# Fitting a minibinder to the POTRA domain of TOC75-3

The surface this binder covers lies where a helix meets the strands of a sheet, with hydrophobic side chains in the middle and charged ones at the rim. It belongs to the POTRA domain of the chloroplast protein TOC75-3 from Arabidopsis thaliana.

Target sequence: DITQLVIQFQDKLGNVVEGNTQVPVVRRELPKQLRQGYVFNIEAGKKALSNINSLGLFSNIEVNPRPDEKNEGGIIVEIKLKEL

Starting minibinder, 67 residues: MSEAEKARREFEEIYKEVMRRTKSKKKRKKARRKYKKILKNFEKYVKKGDKAGYFESYRDIFKLLQL

Modelled complex:
């Protein structure tokens, strides 16, 4: 199950930055199935990619699911974004 | 069916979609090479029980979808 969703902006070097895009703008593009309490599935990740890409604000979009070490069986979904 | 078998089917469906919409010979060759590497690594992670690698394969599949 998804235990955390993280939206992270990155600069050209991959460093975490605050970004100019408001986080709720990105969050609105995520299907409900890509939220805490849902089982991670590939279709939700694919939908998120498509929706976020359609905004035309980013040169790179990475959907990165990974184990939540604090919650066995949990998945952290990171959305890593490089602004244009 | 096992979680790994479900993942293999999901990955193959995405690969088929990529190949169907990608007409450039250069990009098709690149996609095929990347997919083979993703699957090779995925099977290794499944065999070792490497959960982080298992999900890294999903990240890589999402990258392939954007090729």

Every structure and binding outcome here is computed, not measured.

The binder's third helix supplies most of the interface, while its first helix reaches the target's Ile42 and Lys46. Each variant is made from the best design so far, the parent sequence, and is compared with it. Swaps carry forward only when they improve on that parent.

## The face of the target helix

Would you expect F11Y and K51L together to loosen this binder's hold on the target?

Prediction: Yes, it loosens greatly. Binder Tyr11 meets target Ile42 as phenylalanine does, and Leu51 settles against target Pro67. However, binder Ala52 leaves that proline, and the salt bridge from binder Lys63 to target Glu62 disappears. Either swap could be responsible.

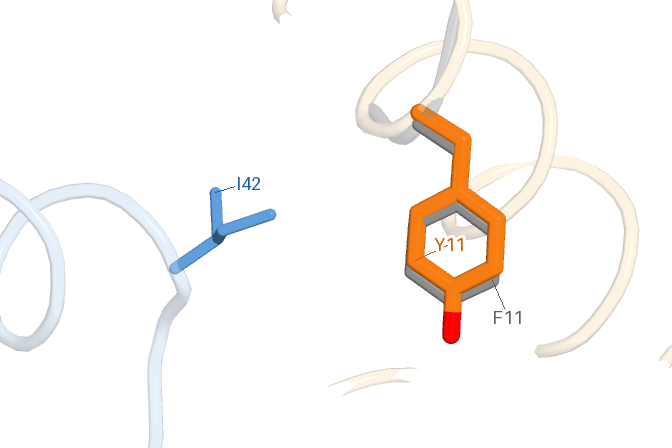
F11Y beside target Ile42, with the old side chain gray, the new one orange and the target blue. Dashes in these pictures mark polar contacts in a single prediction; the text counts only contacts that most of the models share.

Should the pair Y58M and F62L be avoided?

Prediction: Yes, binding drops. In the third helix, Met58 keeps the target's Phe40 and Ile42 but loses Pro65, while Leu62 gives up Phe40 and Ile42 and gains Lys46. Removing both rings at once may leave this hydrophobic patch poorly covered.

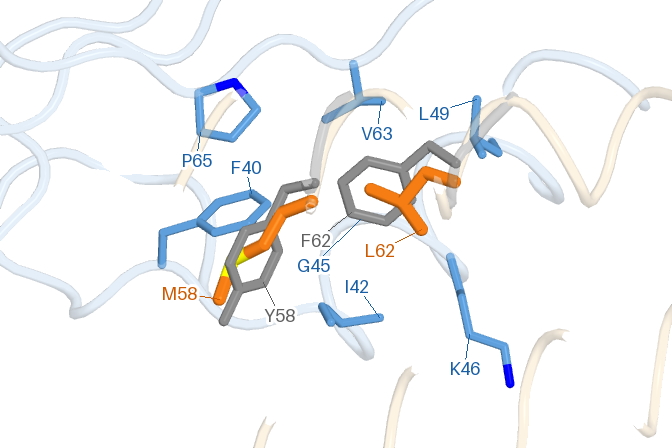
Y58M and F62L among target Phe40, Ile42, Gly45, Lys46, Leu49, Val63 and Pro65.

True or false: L65Y strengthens binding to the target.

Prediction: False; binding is essentially unchanged. Near the binder's end, Leu65 rests against target Lys46, and tyrosine reaches target Leu49 as well. The salt bridge to target Glu62 is lost. There seems to be room for a ring, but no net reward.

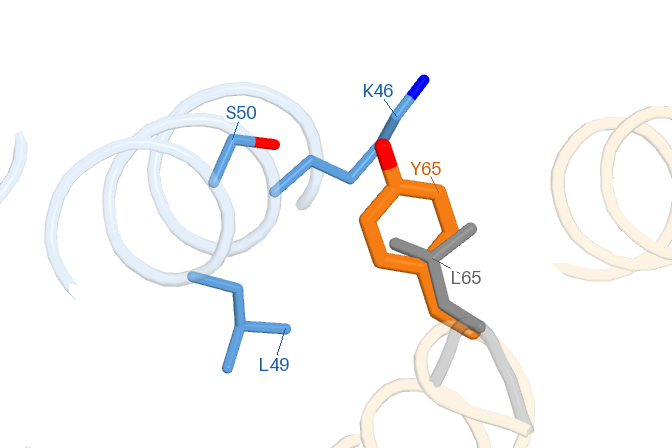
L65Y with target Lys46, Leu49 and Ser50.

If L65E were made, would you call the result a stronger or weaker binder?

Prediction: Much weaker. A glutamate near target Lys46 sounds attractive, yet the binder can no longer be placed reliably. Lysine has a long hydrocarbon stem, and binder Leu65 probably offers it a nonpolar contact that a carboxylate cannot replace.

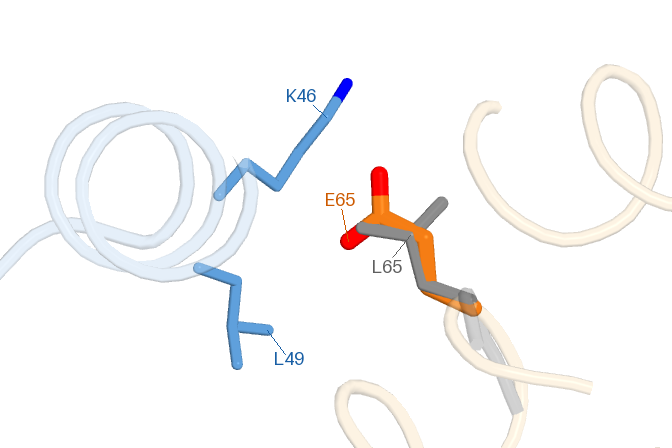
L65E with target Lys46 and Leu49.

What does F62D do to the binder's affinity for the target?

Prediction: It lowers it sharply. Binder Phe62 sits at the heart of the site, among the target's Phe40, Ile42, Gly45, Leu49 and Val63. With aspartate, no dependable arrangement emerges, presumably because burying a short, charged side chain among nonpolar neighbours is costly.

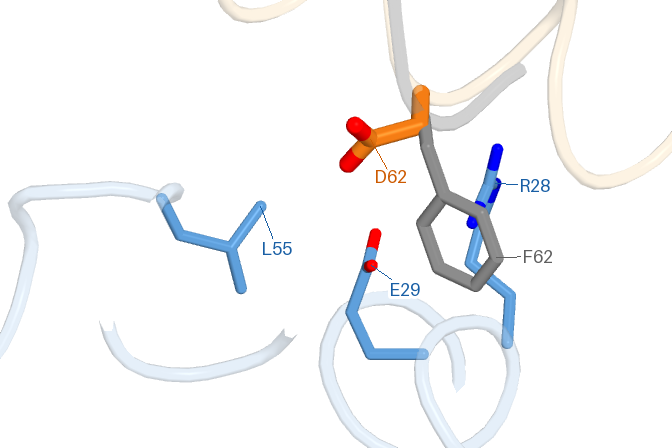
F62D, with the old binder laid onto the new pose, near target Arg28, Glu29 and Leu55.

## The strand edge and the rim

Should we worry that E10Q and K63Q might wreck binding?

Prediction: No, they should enhance it slightly. In the first helix, Gln10 keeps the contact with target Ile42. Binder position 63 trades its salt bridge with target Glu62 for a hydrogen bond to Asn60 on the same strand, so that charge pair appears dispensable. Binder Leu65 also gains target Leu49. The credit cannot be divided, and both swaps enter the parent sequence.

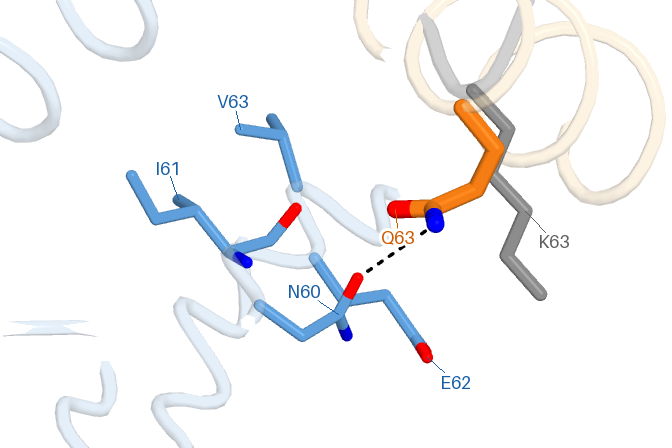
K63Q beside target Asn60, Ile61, Glu62 and Val63.

Would you expect L65A to loosen the binder's hold?

Prediction: Yes, it loosens. Binder Leu65 now lies against both Lys46 and Leu49 of the target, whereas alanine only grazes Leu49. Taken with the tyrosine and glutamate variants, this suggests that the position needs both reach and nonpolar surface.

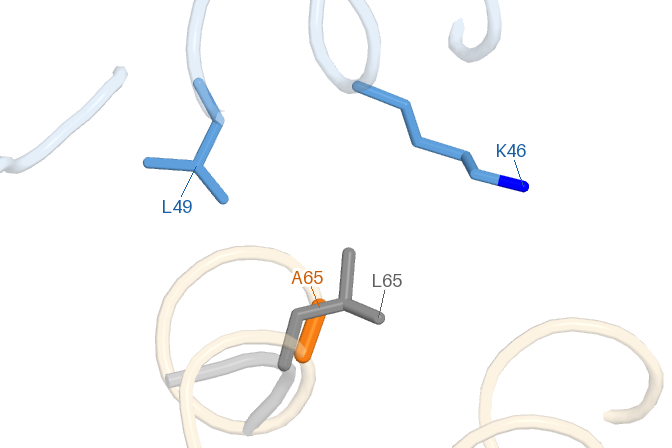
L65A with target Lys46 and Leu49.

Should F11M with A52K be avoided?

Prediction: Yes, binding drops. Binder Phe11 and Ala52 rest on target Ile42 and Pro67 respectively, and their replacements hardly reach those partners. Binder Ile14 also slips off Ile42. Flexible chains may fit these spots less snugly, though their separate effects are hidden here.

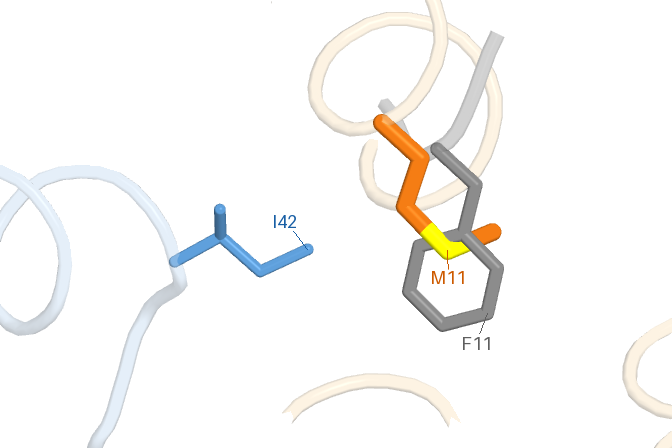
F11M beside target Ile42.

True or false: F11S with Q66L strengthens binding.

Prediction: False; binding gets far weaker. The small Ser11 has little contact with target Ile42. Binder Leu66 still meets target Leu49, but lacks the amide with which Gln66 hydrogen-bonds to the backbone of target Ile61. Binder Gln63 loses its bond to target Asn60 too, so the damage may come from both helix and strand.

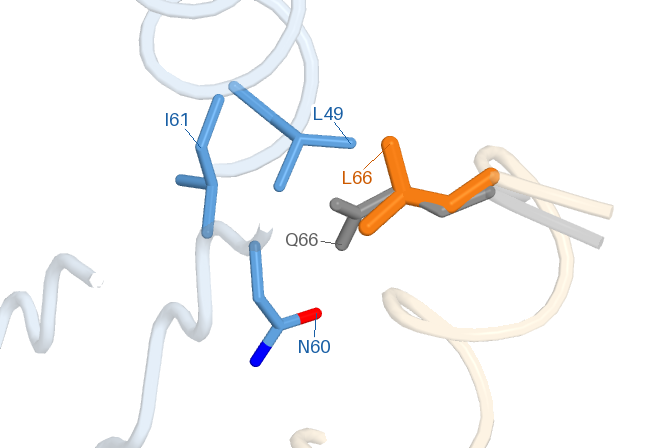
Q66L with target Leu49, Asn60 and Ile61.

## The groove between helix and sheet

If F55Y and F62L were made together, would you call the result a stronger or weaker binder?

Prediction: Stronger. Binder Tyr55 keeps the target's Pro65 and Ile75 while letting go of Pro67. Binder Leu62 exchanges target Phe40 for Leu49 and retains the rest of the groove. Since F62L also appears in the unfavorable pairing with Y58M, its value may depend on its neighbours, or Tyr55 may supply the gain. Both swaps join the parent sequence.

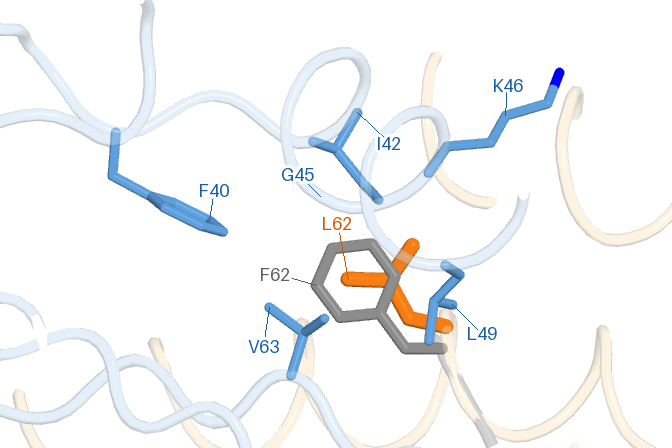
F62L among target Phe40, Ile42, Gly45, Lys46, Leu49 and Val63.

What do S57N and Q63K do to the binder's affinity?

Prediction: They lower it greatly. Binder position 57 has no lasting target contact before or after, and Lys63 restores the salt bridge to target Glu62. Meanwhile, the binder's Phe11, Ala52 and Leu62 lose the target's Ile42, Pro67 and Gly45 respectively, and binder Glu13 comes near the like-charged target Glu43. A salt bridge apparently cannot make up for a poorer overall fit.

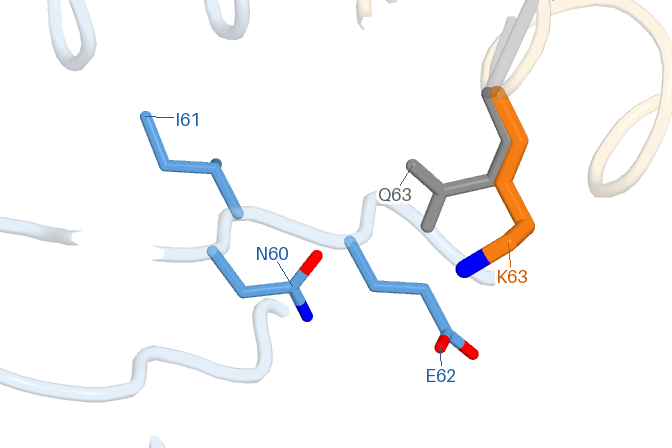
Q63K beside target Asn60, Ile61 and Glu62.

Is there reason to fear that L62V might wreck binding?

Prediction: Yes, binding worsens severely. Binder Leu62 spans the target's Ile42, Gly45, Lys46, Leu49 and Val63, but valine reaches only Ile42. Valine is shorter and branches close to the backbone, so being hydrophobic seems insufficient unless the side chain also extends into the groove.

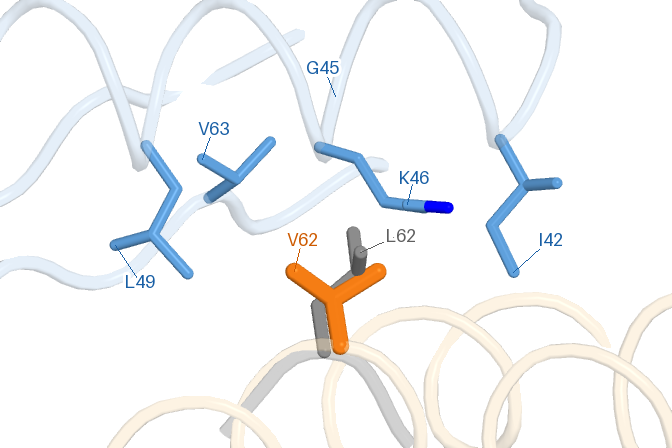
L62V with target Ile42, Gly45, Lys46, Leu49 and Val63.

Would you expect L62Y to loosen the hold on the target?

Prediction: No, the hold is about the same. Binder Tyr62 gains target Phe40, loses Leu49 and hydrogen-bonds to the backbone of Ile42. The groove seems to accept a large ring whose polar tip finds a partner, but with no clear gain, the parent sequence keeps leucine.

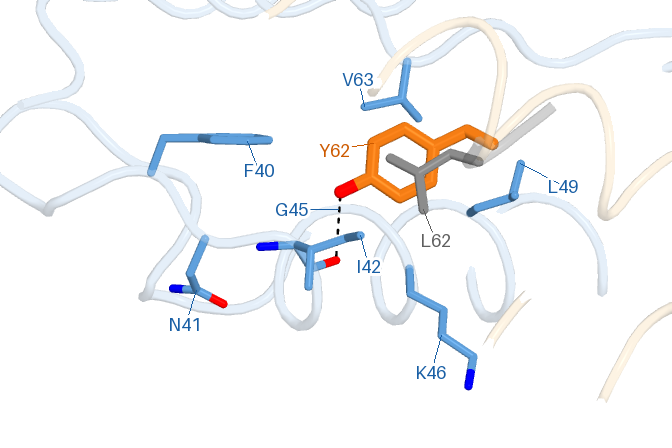
L62Y among target Phe40, Ile42, Gly45, Lys46, Leu49 and Val63.

Should R59L with L65E be avoided?

Prediction: Yes, binding drops steeply. In the parent sequence, Arg59 lies along the target's Glu62 and Asn64, and Leu65 against its Lys46. The variant's placement is too uncertain to read contacts from. L65E alone has a similar effect on an earlier parent, so we learn little about R59L.

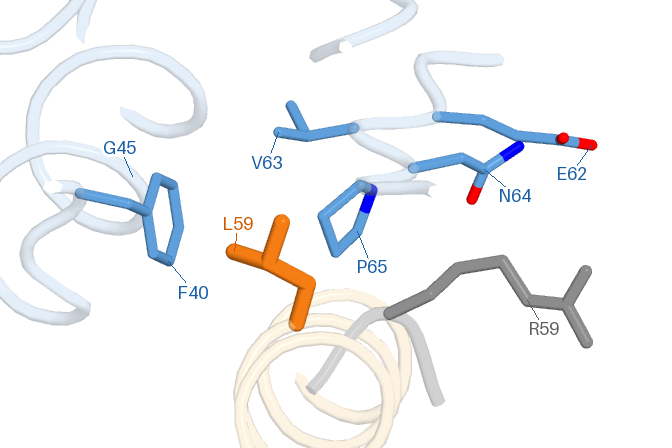
R59L with target Phe40, Gly45, Glu62, Val63, Asn64 and Pro65.

## The flanks of the groove

True or false: Q66M strengthens binding to the target.

Prediction: True, binding improves slightly. Binder Met66 stays against target Ile61 while giving up glutamine's hydrogen bond to that residue's backbone. No new contact explains the gain, though an unbranched nonpolar chain may be easier to bury than an amide. Q66M passes into the parent sequence.

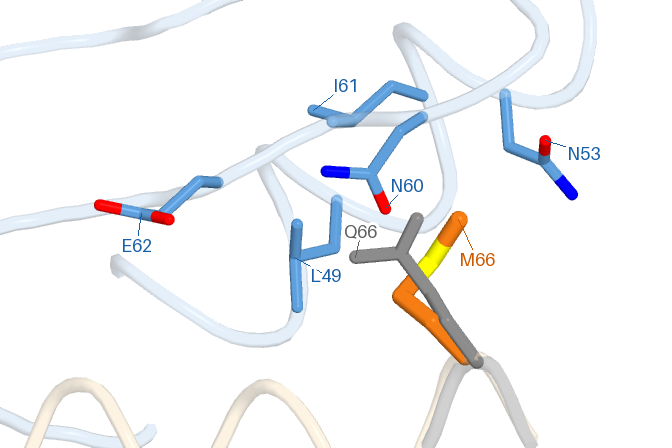
Q66M near target Leu49, Asn53, Asn60, Ile61 and Glu62.

If F11M were made alone, would you call the result a stronger or weaker binder?

Prediction: Weaker. Binder Phe11 leans on target Ile42, whereas methionine finds no steady partner. Binder Gln10 gains a hydrogen bond to target Glu43, but Leu62 loses target Leu49. With the swap isolated, the rigid ring looks useful in this parent sequence.

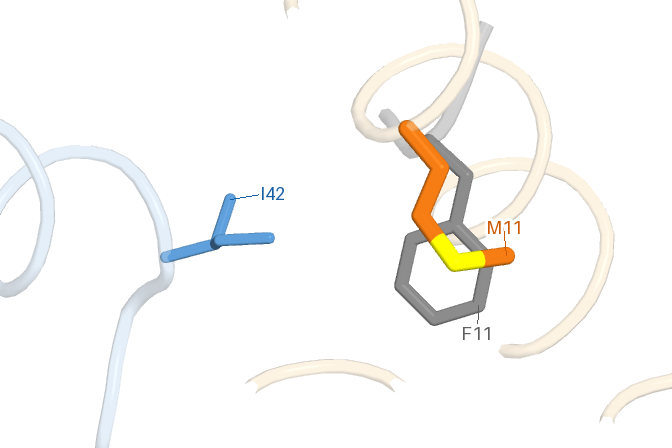
F11M with target Ile42.

What does Y58H do to the binder's affinity for the target?

Prediction: It raises it. Binder His58 touches the target's Phe40 and Ile42 just as tyrosine does. The differences lie around it, where the binder's Tyr55, Ile61 and Met66 gain the target's Phe40, Ile42 and Leu49 respectively. Perhaps the smaller ring lets the third helix settle closer. The parent sequence takes up Y58H.

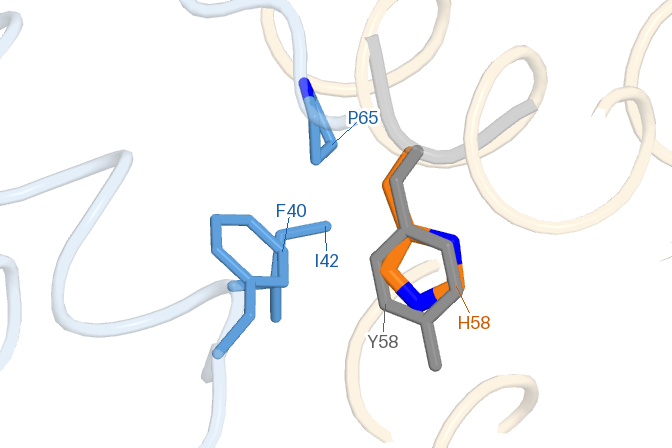
Y58H beside target Phe40, Ile42 and Pro65.

Should we worry that F11M with K44L might wreck binding?

Prediction: No, the pair seems to leave binding alone. Binder Met11 only brushes target Ile42, and position 44, in the binder's second helix, makes no sustained target contact either way. New hydrogen bonds from binder Gln10 and Gln63 to the target backbone at Ile42 and Ile61 may offset the lost ring. Whether this tolerance comes from K44L or from the changed parent is unresolved, and neither swap is kept.

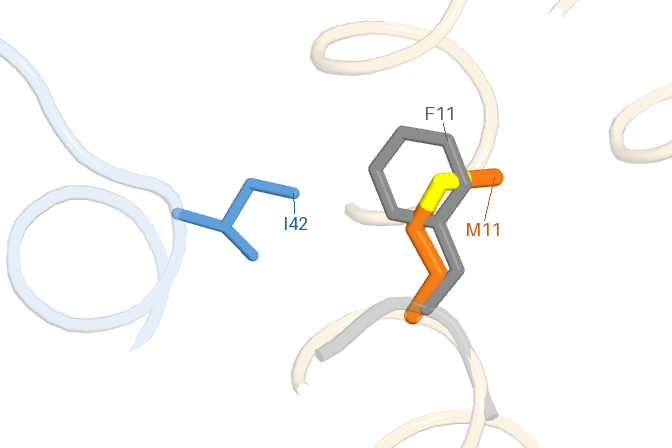
F11M next to target Ile42.

## The whole interface

The best design overall carries E10Q, F55Y, Y58H, F62L, K63Q and Q66M. It is predicted to bind far better than the starting design, with a confidently modelled interface.

Final sequence: MSEAEKARRQFEEIYKEVMRRTKSKKKRKKARRKYKKILKNFEKYVKKGDKAGYYESHRDILQLLML

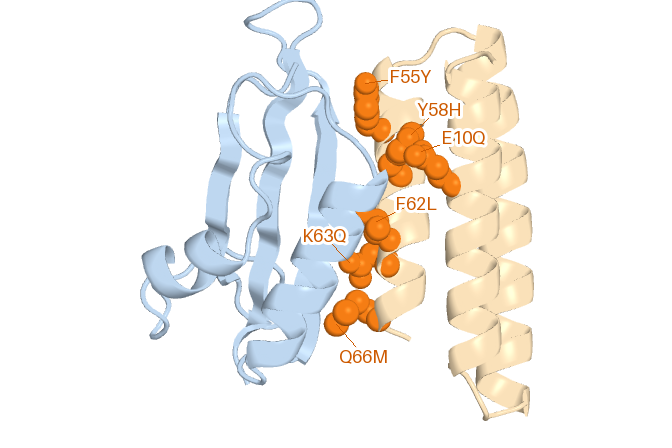
The final complex, with the target pale blue, the binder pale orange and the side chains that differ from the start as orange spheres.

So what does this target want? The predictions favor a helix that fills the groove lined by the target's Phe40, Ile42, Gly45, Lys46, Leu49 and Val63. Binder position 62 needs a large, mostly nonpolar side chain such as leucine, phenylalanine or tyrosine, and position 65 does well with leucine or tyrosine. Rings suit binder positions 55 and 58, with histidine preferred over tyrosine at 58. Phenylalanine is the safest choice at binder position 11, although methionine is tolerated in one setting.

Along the target's strand, the predictions lean slightly toward methionine at binder position 66, and toward glutamine at 63 in company with Gln10. They argue against acidic or short side chains at binder positions 62 and 65, and against pursuing a salt bridge to target Glu62 at the expense of the hydrophobic fit.